# Nanobody mutations at the surface of an anti-sigma factor antagonist

The target was an anti-sigma factor antagonist from Actinomycetota, possibly one domain of a longer protein. The site combined an exposed loop with two helical stretches rich in hydrophobic side chains.

Target sequence: MDGPSVNFELADHEVDEVTHVIELAGEVDLYTAPEFKERLVGLIEGGKRRLVVDLTRTTFIDSTTLGVLVGGVKRLRPLGGALALVCRDPNITKIFEITGLDRVFPIYATRTEALAGVSSAAT

Starting nanobody (VHH): QLQLVESGGGLVQAGGSMRLSCAASGSISNYIVGWHRQAPGKQRELVAAIINGIGGADDSVKGRFTISRDNTKNTVYLQMNSLKVEDTAVYYCARSGSGNGGYDYWGQGTQVTVSS

Predicted complex (target, then binder):
Amino acid sequence: MDGPSVNFELADHEVDEVTHVIELAGEVDLYTAPEFKERLVGLIEGGKRRLVVDLTRTTFIDSTTLGVLVGGVKRLRPLGGALALVCRDPNITKIFEITGLDRVFPIYATRTEALAGVSSAAT
Amino acid sequence: QLQLVESGGGLVQAGGSMRLSCAASGSISNYIVGWHRQAPGKQRELVAAIINGIGGADDSVKGRFTISRDNTKNTVYLQMNSLKVEDTAVYYCARSGSGNGGYDYWGQGTQVTVSS
């Protein structure tokens, strides 16, 4: 396999005062995860409470990326917030189901479903 | 290049137990590692996976198969108990990489044959 990501992209879009979508594309790994973490933490510190991380265009996810996501959930939980993922790749979703990680952050096939999910799951 | 080498397969009677090992030549600690199996005429299927120290098994083998990792030996294990004839398959160890959301590194496989 190739070395560090060549085509990593990150974008974020405000949905409302407390709801935000982060889109990841390409490979999110050790070399690119710091940028993702900085953006995620910055959004939470800036008042966002309901986050959707869209992995539809992500070609690779690893333990480092999972660590950033788990860290986001941990930051949001005392604030009554929620984080959900968008992912359609059945290989990835099966891994989350088998390991129980889909109970840590719910996974939806579409952004619309994920946005509905974080609104109803937030406490 | 990462190399994954499975061992521990063989012939076992139904109801018996077997432990498979997957030794890695490189880092597995930050990656998803899965045990897959392929029975004759069937598609390869994921039976257990471990991520960041959290492991689980597919419902079809839940309660019978347990995945674990020993980072000091750079090795992942699959403990298989209460084996059934339908567990007969080639078992593959695989690690995630920089591909399209899947496993990029595969071992050569180890045969498990469960006899009645």

All structures and binding effects here were computed, and none was measured at the bench. Numbering runs sequentially along each chain, without an antibody scheme, and residues belong to the binder unless labelled as the target's. Each trial was compared with the current lead, meaning the best design up to that point.

## CDR3 and CDR2 across the site

Trial 1 combined S96->I and S98->P in CDR3. S96 had only grazed target F60, while S98 had brushed target M1, D2, E27 and F60. The variant was predicted to engage the target more strongly than the starting design did, and it became the current lead. I96 now rested against target I95, and P98 against target F60. Nonpolar side chains probably suited these hydrophobic partners better than serine had. An unfavorable approach between D59 and target E97, both acidic, also disappeared.

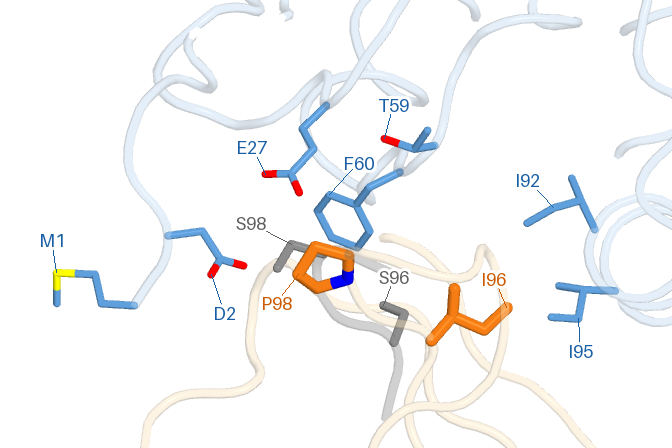
S96->I and S98->P near target F60, I92 and I95, with old side chains in gray, new ones in orange and target residues in blue. The close-ups each come from a single predicted structure, whose polar contacts are dashed; the description keeps to bonds found in a majority of the models.

Trial 2 made N52->E and A57->K in CDR2, where N52 had lightly touched target S63 and G67, and A57 target I98. For predicted binding, the pair was severely detrimental. No reliable bound arrangement emerged. Two long, charged side chains may have been hard to accommodate beside a largely uncharged surface.

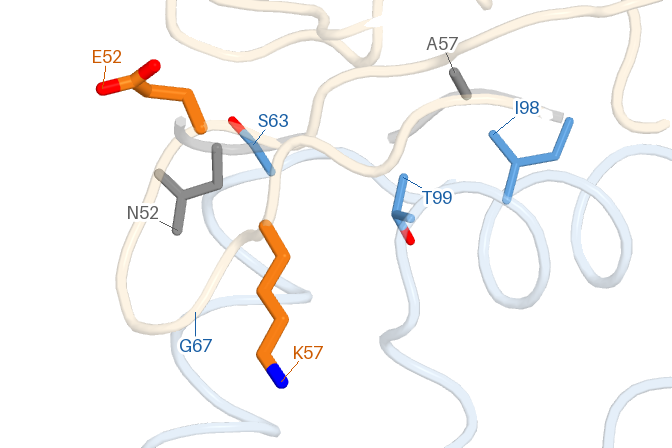
N52->E and A57->K with target S63, G67, I98 and T99.

## The CDR1 edge

Trial 3 tested Y31->H, at a tyrosine that lay against target F60. Compared with the current lead, this binder showed essentially no change in predicted affinity and was not kept. H31 gave up that packing and only skimmed target S63, suggesting that the aromatic contact contributed little.

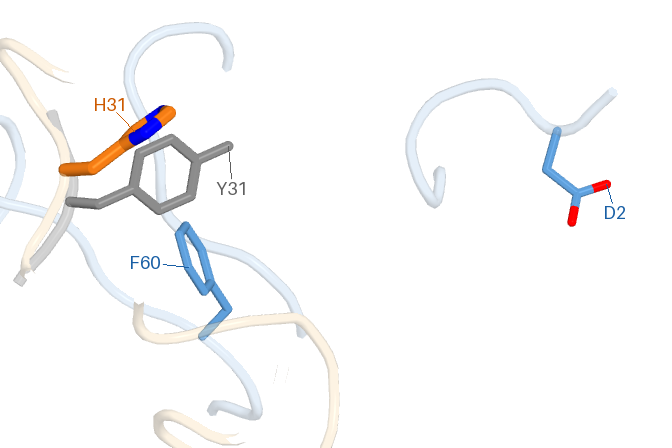
Y31->H beside target D2 and F60.

Trial 4 made S29->T, where the serine had marginal contact with target S63. The computed outcome was no real change in binding, so S29 stayed. Threonine made the same faint contact, and its extra methyl group apparently found nothing to bury against.

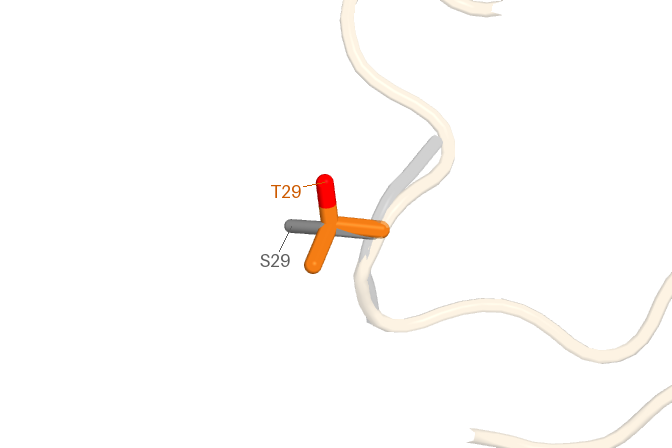
S29->T, with no target residue near enough to be drawn.

## CDR2 and CDR3 along the helices and loop

Trial 5 paired G56->Y with P98->N. G56 had just reached target I98 and T99, and P98 had leaned on target F60. With these mutations, the modelled complex seemed far more loosely bound, and the binder could not be placed with confidence. Tyrosine may have crowded CDR2, while asparagine removed proline's rigidity and nonpolar surface. Either could have been responsible.

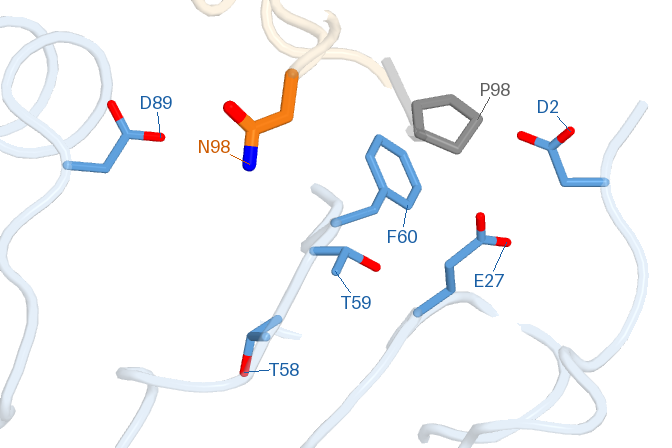
P98->N near target T58, T59 and F60, with the variant laid onto the earlier design's pose.

Trial 6 introduced I51->A and G56->A. I51 had nestled among target S63, L66, I95, T99 and L101, with G56 at the fringe of target I98 and T99. This variant was predicted to engage the target far less strongly than the current lead did. Its binding geometry was uncertain. Shortening I51 plausibly left a hydrophobic patch uncovered, although the methyl group added at position 56 could also have hurt.

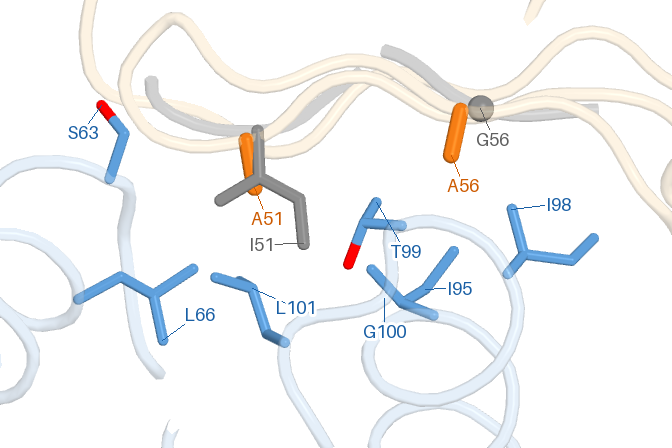
I51->A and G56->A with target L66, I95, I98, T99 and L101.

Trial 7 made I96->L alone, at the residue that sat against target I95. For binding, the mutation was predicted to be beneficial, and L96 joined P98 in the current lead. Leucine packed against the same partner, so the contacts did not explain the gain. Moving the branch point away from the backbone may have allowed a more comfortable fit.

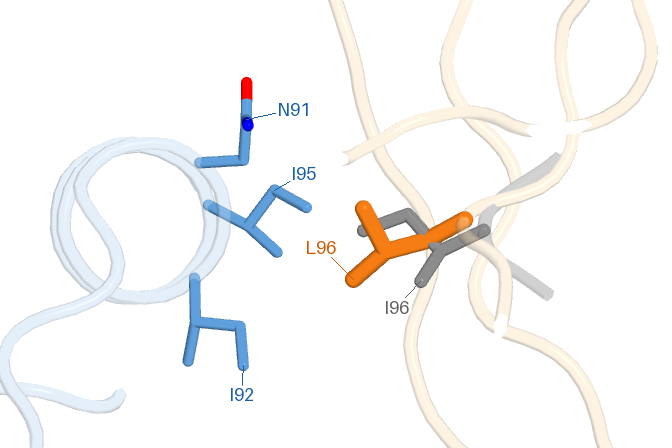
I96->L beside target N91, I92 and I95.

Trial 8 tested N100->D in CDR3, where the asparagine had brushed target T58 and D89. Relative to the current lead, the binder showed a loss of predicted affinity. D100 kept no consistent contact with the target. Because the two side chains are almost the same shape, repulsion from the negative charge of target D89 was a likely cause.

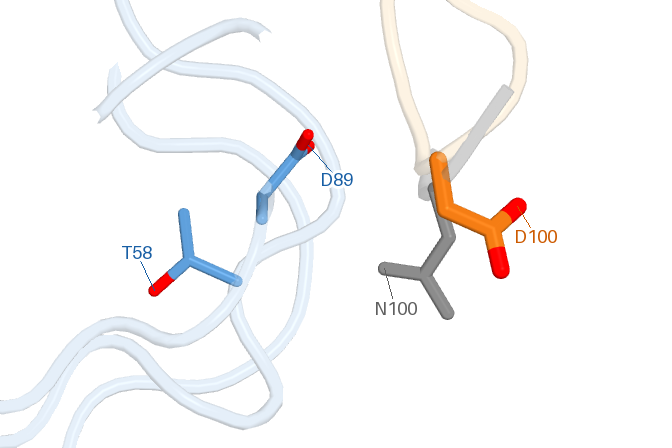
N100->D with target T58 and D89.

## Polar contacts and their hydrophobic neighbors

Trial 9 combined N30->R with G56->N. N30 had formed a backbone-to-backbone hydrogen bond with target S63 and also hydrogen-bonded to target T64, while G56 had grazed target I98 and T99. The predicted outcome was a large loss of binding, with no dependable structure for the complex. Arginine might have disturbed the polar contacts, or asparagine might have fitted poorly in place of glycine.

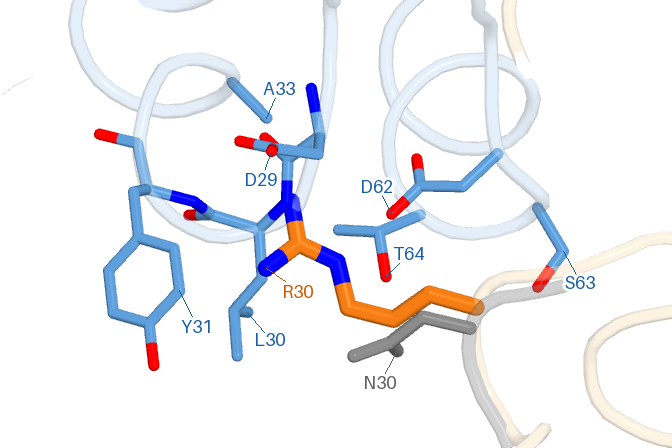
N30->R near target D62, S63 and T64, with the variant superimposed on the earlier design's pose.

Trial 10 made I51->Y and D58->M. I51 had occupied the patch around target L66, I95 and L101, and D58 had formed a salt bridge with target K94. With both mutations, the computed complex seemed much more loosely bound and had no convincing geometry. Methionine could not supply the charge pairing, and the tyrosine ring was possibly too bulky for the patch.

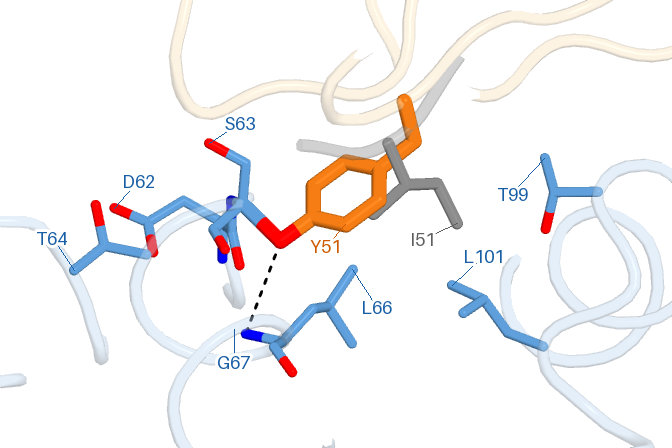
I51->Y among target S63, L66, T99 and L101.

Trial 11 paired S29->I with L96->Y. S29 had scarcely reached target S63, whereas L96 had pressed against target I95. The variant was expected to engage the target about as strongly as the current lead did, and it was not adopted. I29 remained peripheral, Y96 spread across target F60, I92 and I95, and G101 gained a backbone hydrogen bond to target N91. The added contacts did not translate into an advantage.

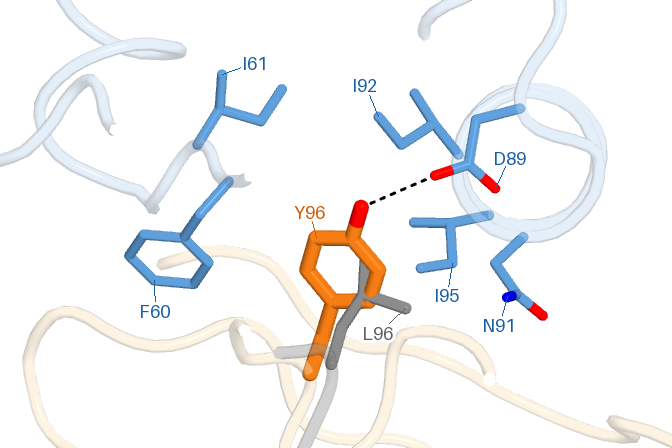
L96->Y with target F60, N91, I92 and I95.

Trial 12 introduced G56->A and P98->K, replacing the glycine beside target I98 and T99 and the proline on target F60. For modelled binding, the combination was strongly detrimental. No trustworthy placement was found. A flexible, charged lysine was probably a poor substitute against a phenyl ring, but its effect could not be separated from that of alanine.

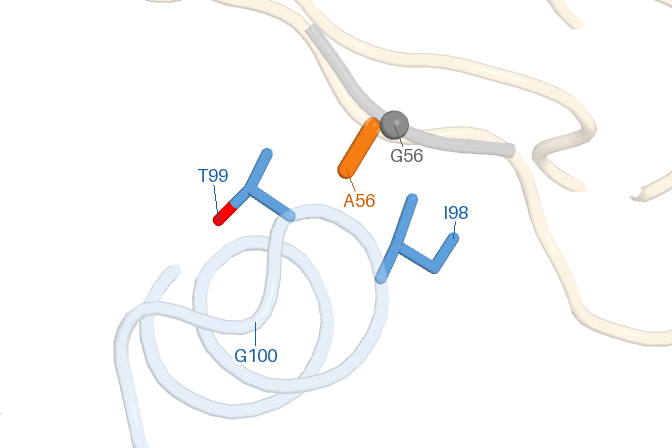
G56->A near target I98, T99 and G100, with the variant overlaid on the earlier design's pose.

Trial 13 combined I51->Y with Y103->I. I51 had been seated between the target's helices, while Y103 in CDR3 had only skimmed target N91 and I95. Against the current lead, this binder showed a large loss of predicted affinity and could not be positioned reliably. D58 was intact this time, which made tyrosine at position 51 the common suspect, though it was never tested alone.

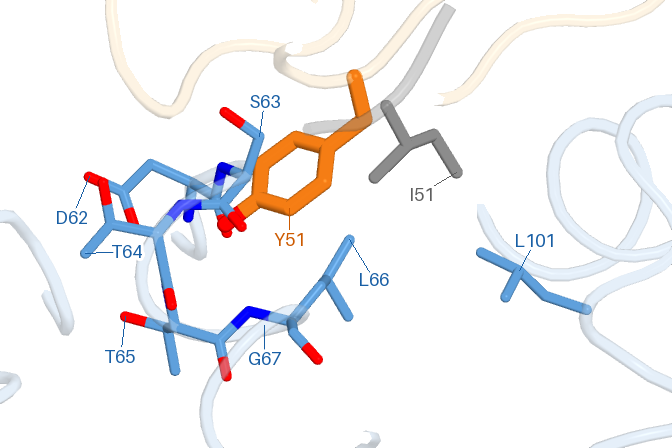
I51->Y near target S63, L66 and L101, with the variant placed on the earlier design's pose.

Trial 14 made G56->A and N100->I. Both old residues had made light contacts, G56 with target I98 and T99, and N100 with target T58 and D89. The computed outcome was a steep loss of binding, without a credible bound structure. Isoleucine may have suited those polar neighbors poorly. However, every variant lacking G56 had fared badly, hinting that CDR2 needed glycine's small size or backbone freedom.

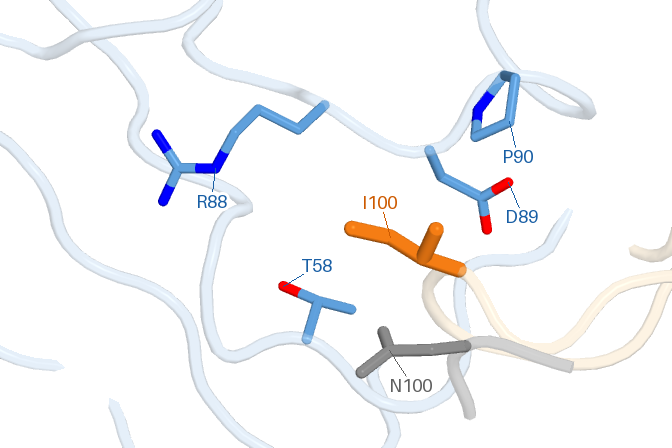
N100->I near target T58 and D89, with the variant laid over the earlier design's pose.

Trial 15 tested I51->L alone, at the isoleucine contacting target S63, L66, I95, T99 and L101. With this mutation, the modelled complex seemed more loosely bound. Leucine retained packing against target L66, T99 and L101 but lost it against target S63 and I95. Since the two side chains are isomers, shape apparently mattered here as well as hydrophobicity. The same swap had helped at position 96.

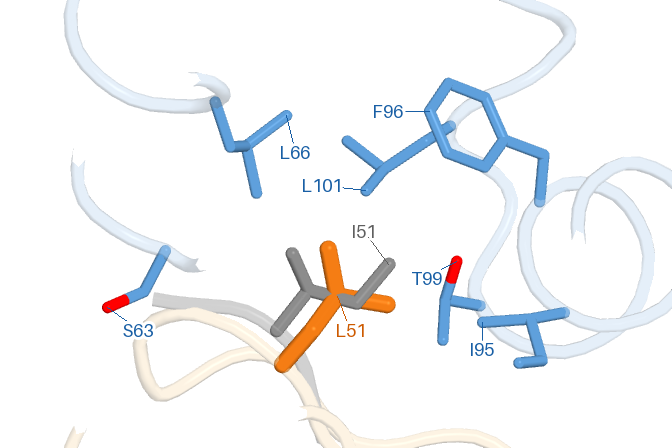
I51->L among target S63, L66, I95, T99 and L101.

Trial 16 paired G55->Q with L96->Y. G55 had lightly touched target T99, and L96 had rested on target I95. The variant was predicted to engage the target about as strongly as the current lead did, so neither mutation was kept. Q55 still only grazed target T99. Y96 lay against target F60, N91 and I92 and hydrogen-bonded to target D89. Elsewhere, framework L46 gained packing with target I95, while N52 lost its packing with target S63. Position 96 again seemed to tolerate a ring without clear benefit.

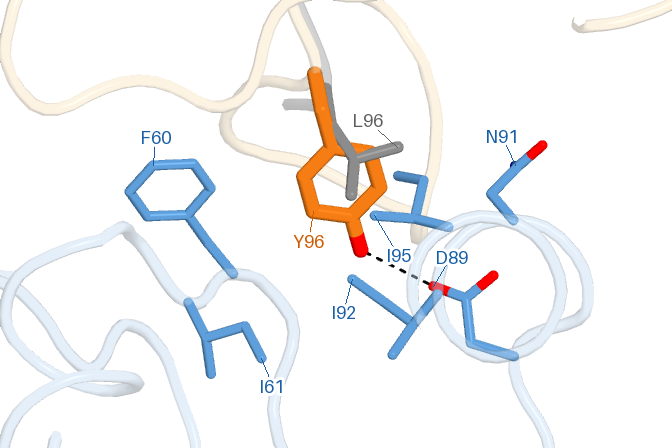
L96->Y beside target F60, D89, N91 and I92.

## Along the target backbone from T58 to T64

Trial 17 introduced N30->R and I54->S. N30 had hydrogen-bonded with target S63 and T64, and I54 had brushed target T99 and L101. For predicted binding, the pair was detrimental. R30 kept backbone hydrogen bonding with target S63 but lost the bond to target T64. S54 no longer reached target L101, and I51 stopped packing against target S63. Lost polar contact and reduced hydrophobic cover could both have contributed. The drop was milder than in trial 9, which also carried R30, casting further suspicion on G56->N there.

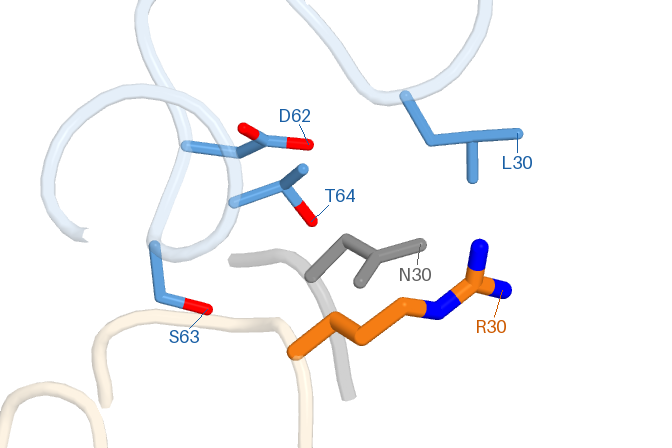
N30->R with target L30, D62, S63 and T64.

Trial 18 made G56->A and P98->L, at the glycine bordering target I98 and T99 and the proline lying on target F60. Compared with the current lead, the binder showed a large loss of computed affinity. Yet A56 packed against target I98 and T99, and L98 against target T58, T59 and I92, with a backbone hydrogen bond to target T59. I32 and L46 also gained contacts, while I51 lost its packing with target S63 and I95. The larger side chains may have shifted the binder at the expense of its fit around I51 and target F60.

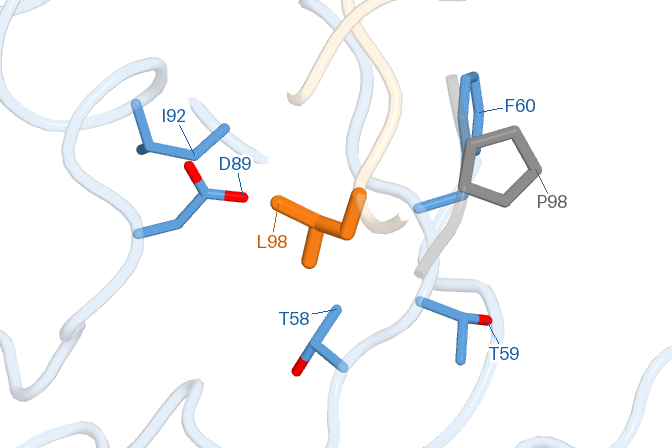
P98->L near target T58, T59, F60 and I92, with the old binder laid onto the new pose.

Trial 19 combined N30->T with N52->G. N30 had hydrogen-bonded with target S63 and T64, while N52 had rested against target S63 and bonded to its backbone. The predicted outcome was a large gain in binding, and the variant became the current lead. T30 packed against target D62 and made backbone hydrogen bonds with target S63, which G52 only grazed. I51 gained packing with target D62 but lost it with target I95 and T99. Removing the side chain at position 52 may have let the loops settle more favorably around target D62 and S63, although neither mutation could be credited alone.

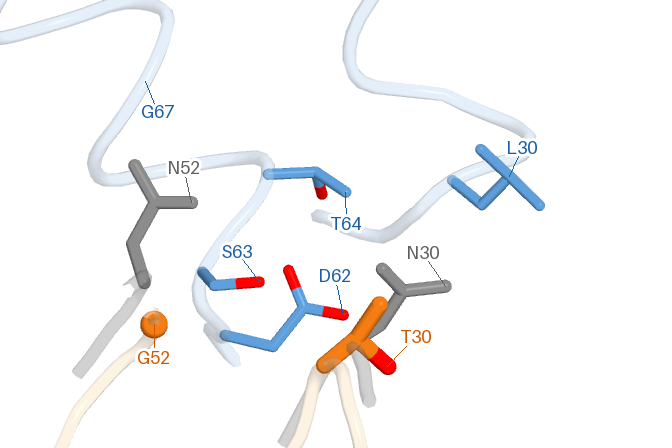
N30->T and N52->G with target D62, S63, T64 and G67.

## The whole interface

The best design overall came from trial 19 and was predicted to bind far better than the start, with a confidently modelled interface. It carried N30->T, N52->G, S96->L and S98->P.

Final sequence: QLQLVESGGGLVQAGGSMRLSCAASGSISTYIVGWHRQAPGKQRELVAAIIGGIGGADDSVKGRFTISRDNTKNTVYLQMNSLKVEDTAVYYCARLGPGNGGYDYWGQGTQVTVSS

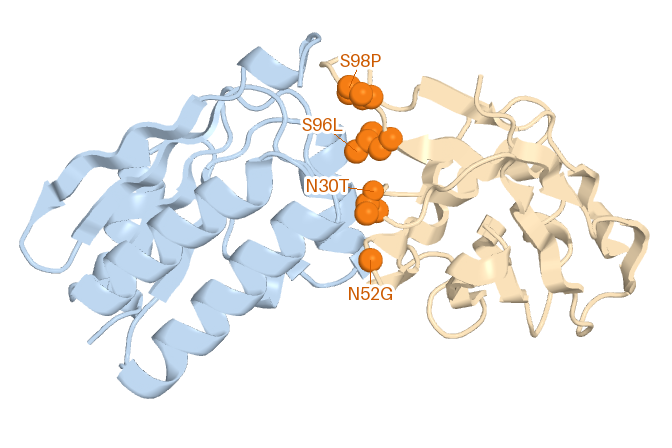
The final complex, with the target in pale blue, the binder in pale orange and side chains that differ from the start as orange spheres.

The predictions favored well-fitted nonpolar side chains over the target's helices and loop. I51 lay against target D62, S63 and L66, and P98 covered target F60. At position 96, leucine, which ended up against target N91, was preferred to isoleucine, and tyrosine appeared tolerated. I32 and A49 on target I95, L46 on target I98 and I54 on target L101 extended the hydrophobic cover, though their individual contributions were not isolated.

On the polar side, the predictions favored compact T30 together with G52 beside target D62 and S63. The best design also held backbone hydrogen bonds from T30 to target S63 and from G99 to target T59, and it kept acidic D58 opposite target K94. Positions 29, 31 and 55 seemed permissive toward the mutations tried.

The predictions argued against changing the size or branching of I51, placing a negative charge at position 100 near target D89, or adding charges at positions 52 and 57 together. They also favored keeping G56, since every variant that replaced it fared far worse, although each carried a second mutation. Throughout, side-chain fit appeared to matter more for predicted binding than simply adding contacts.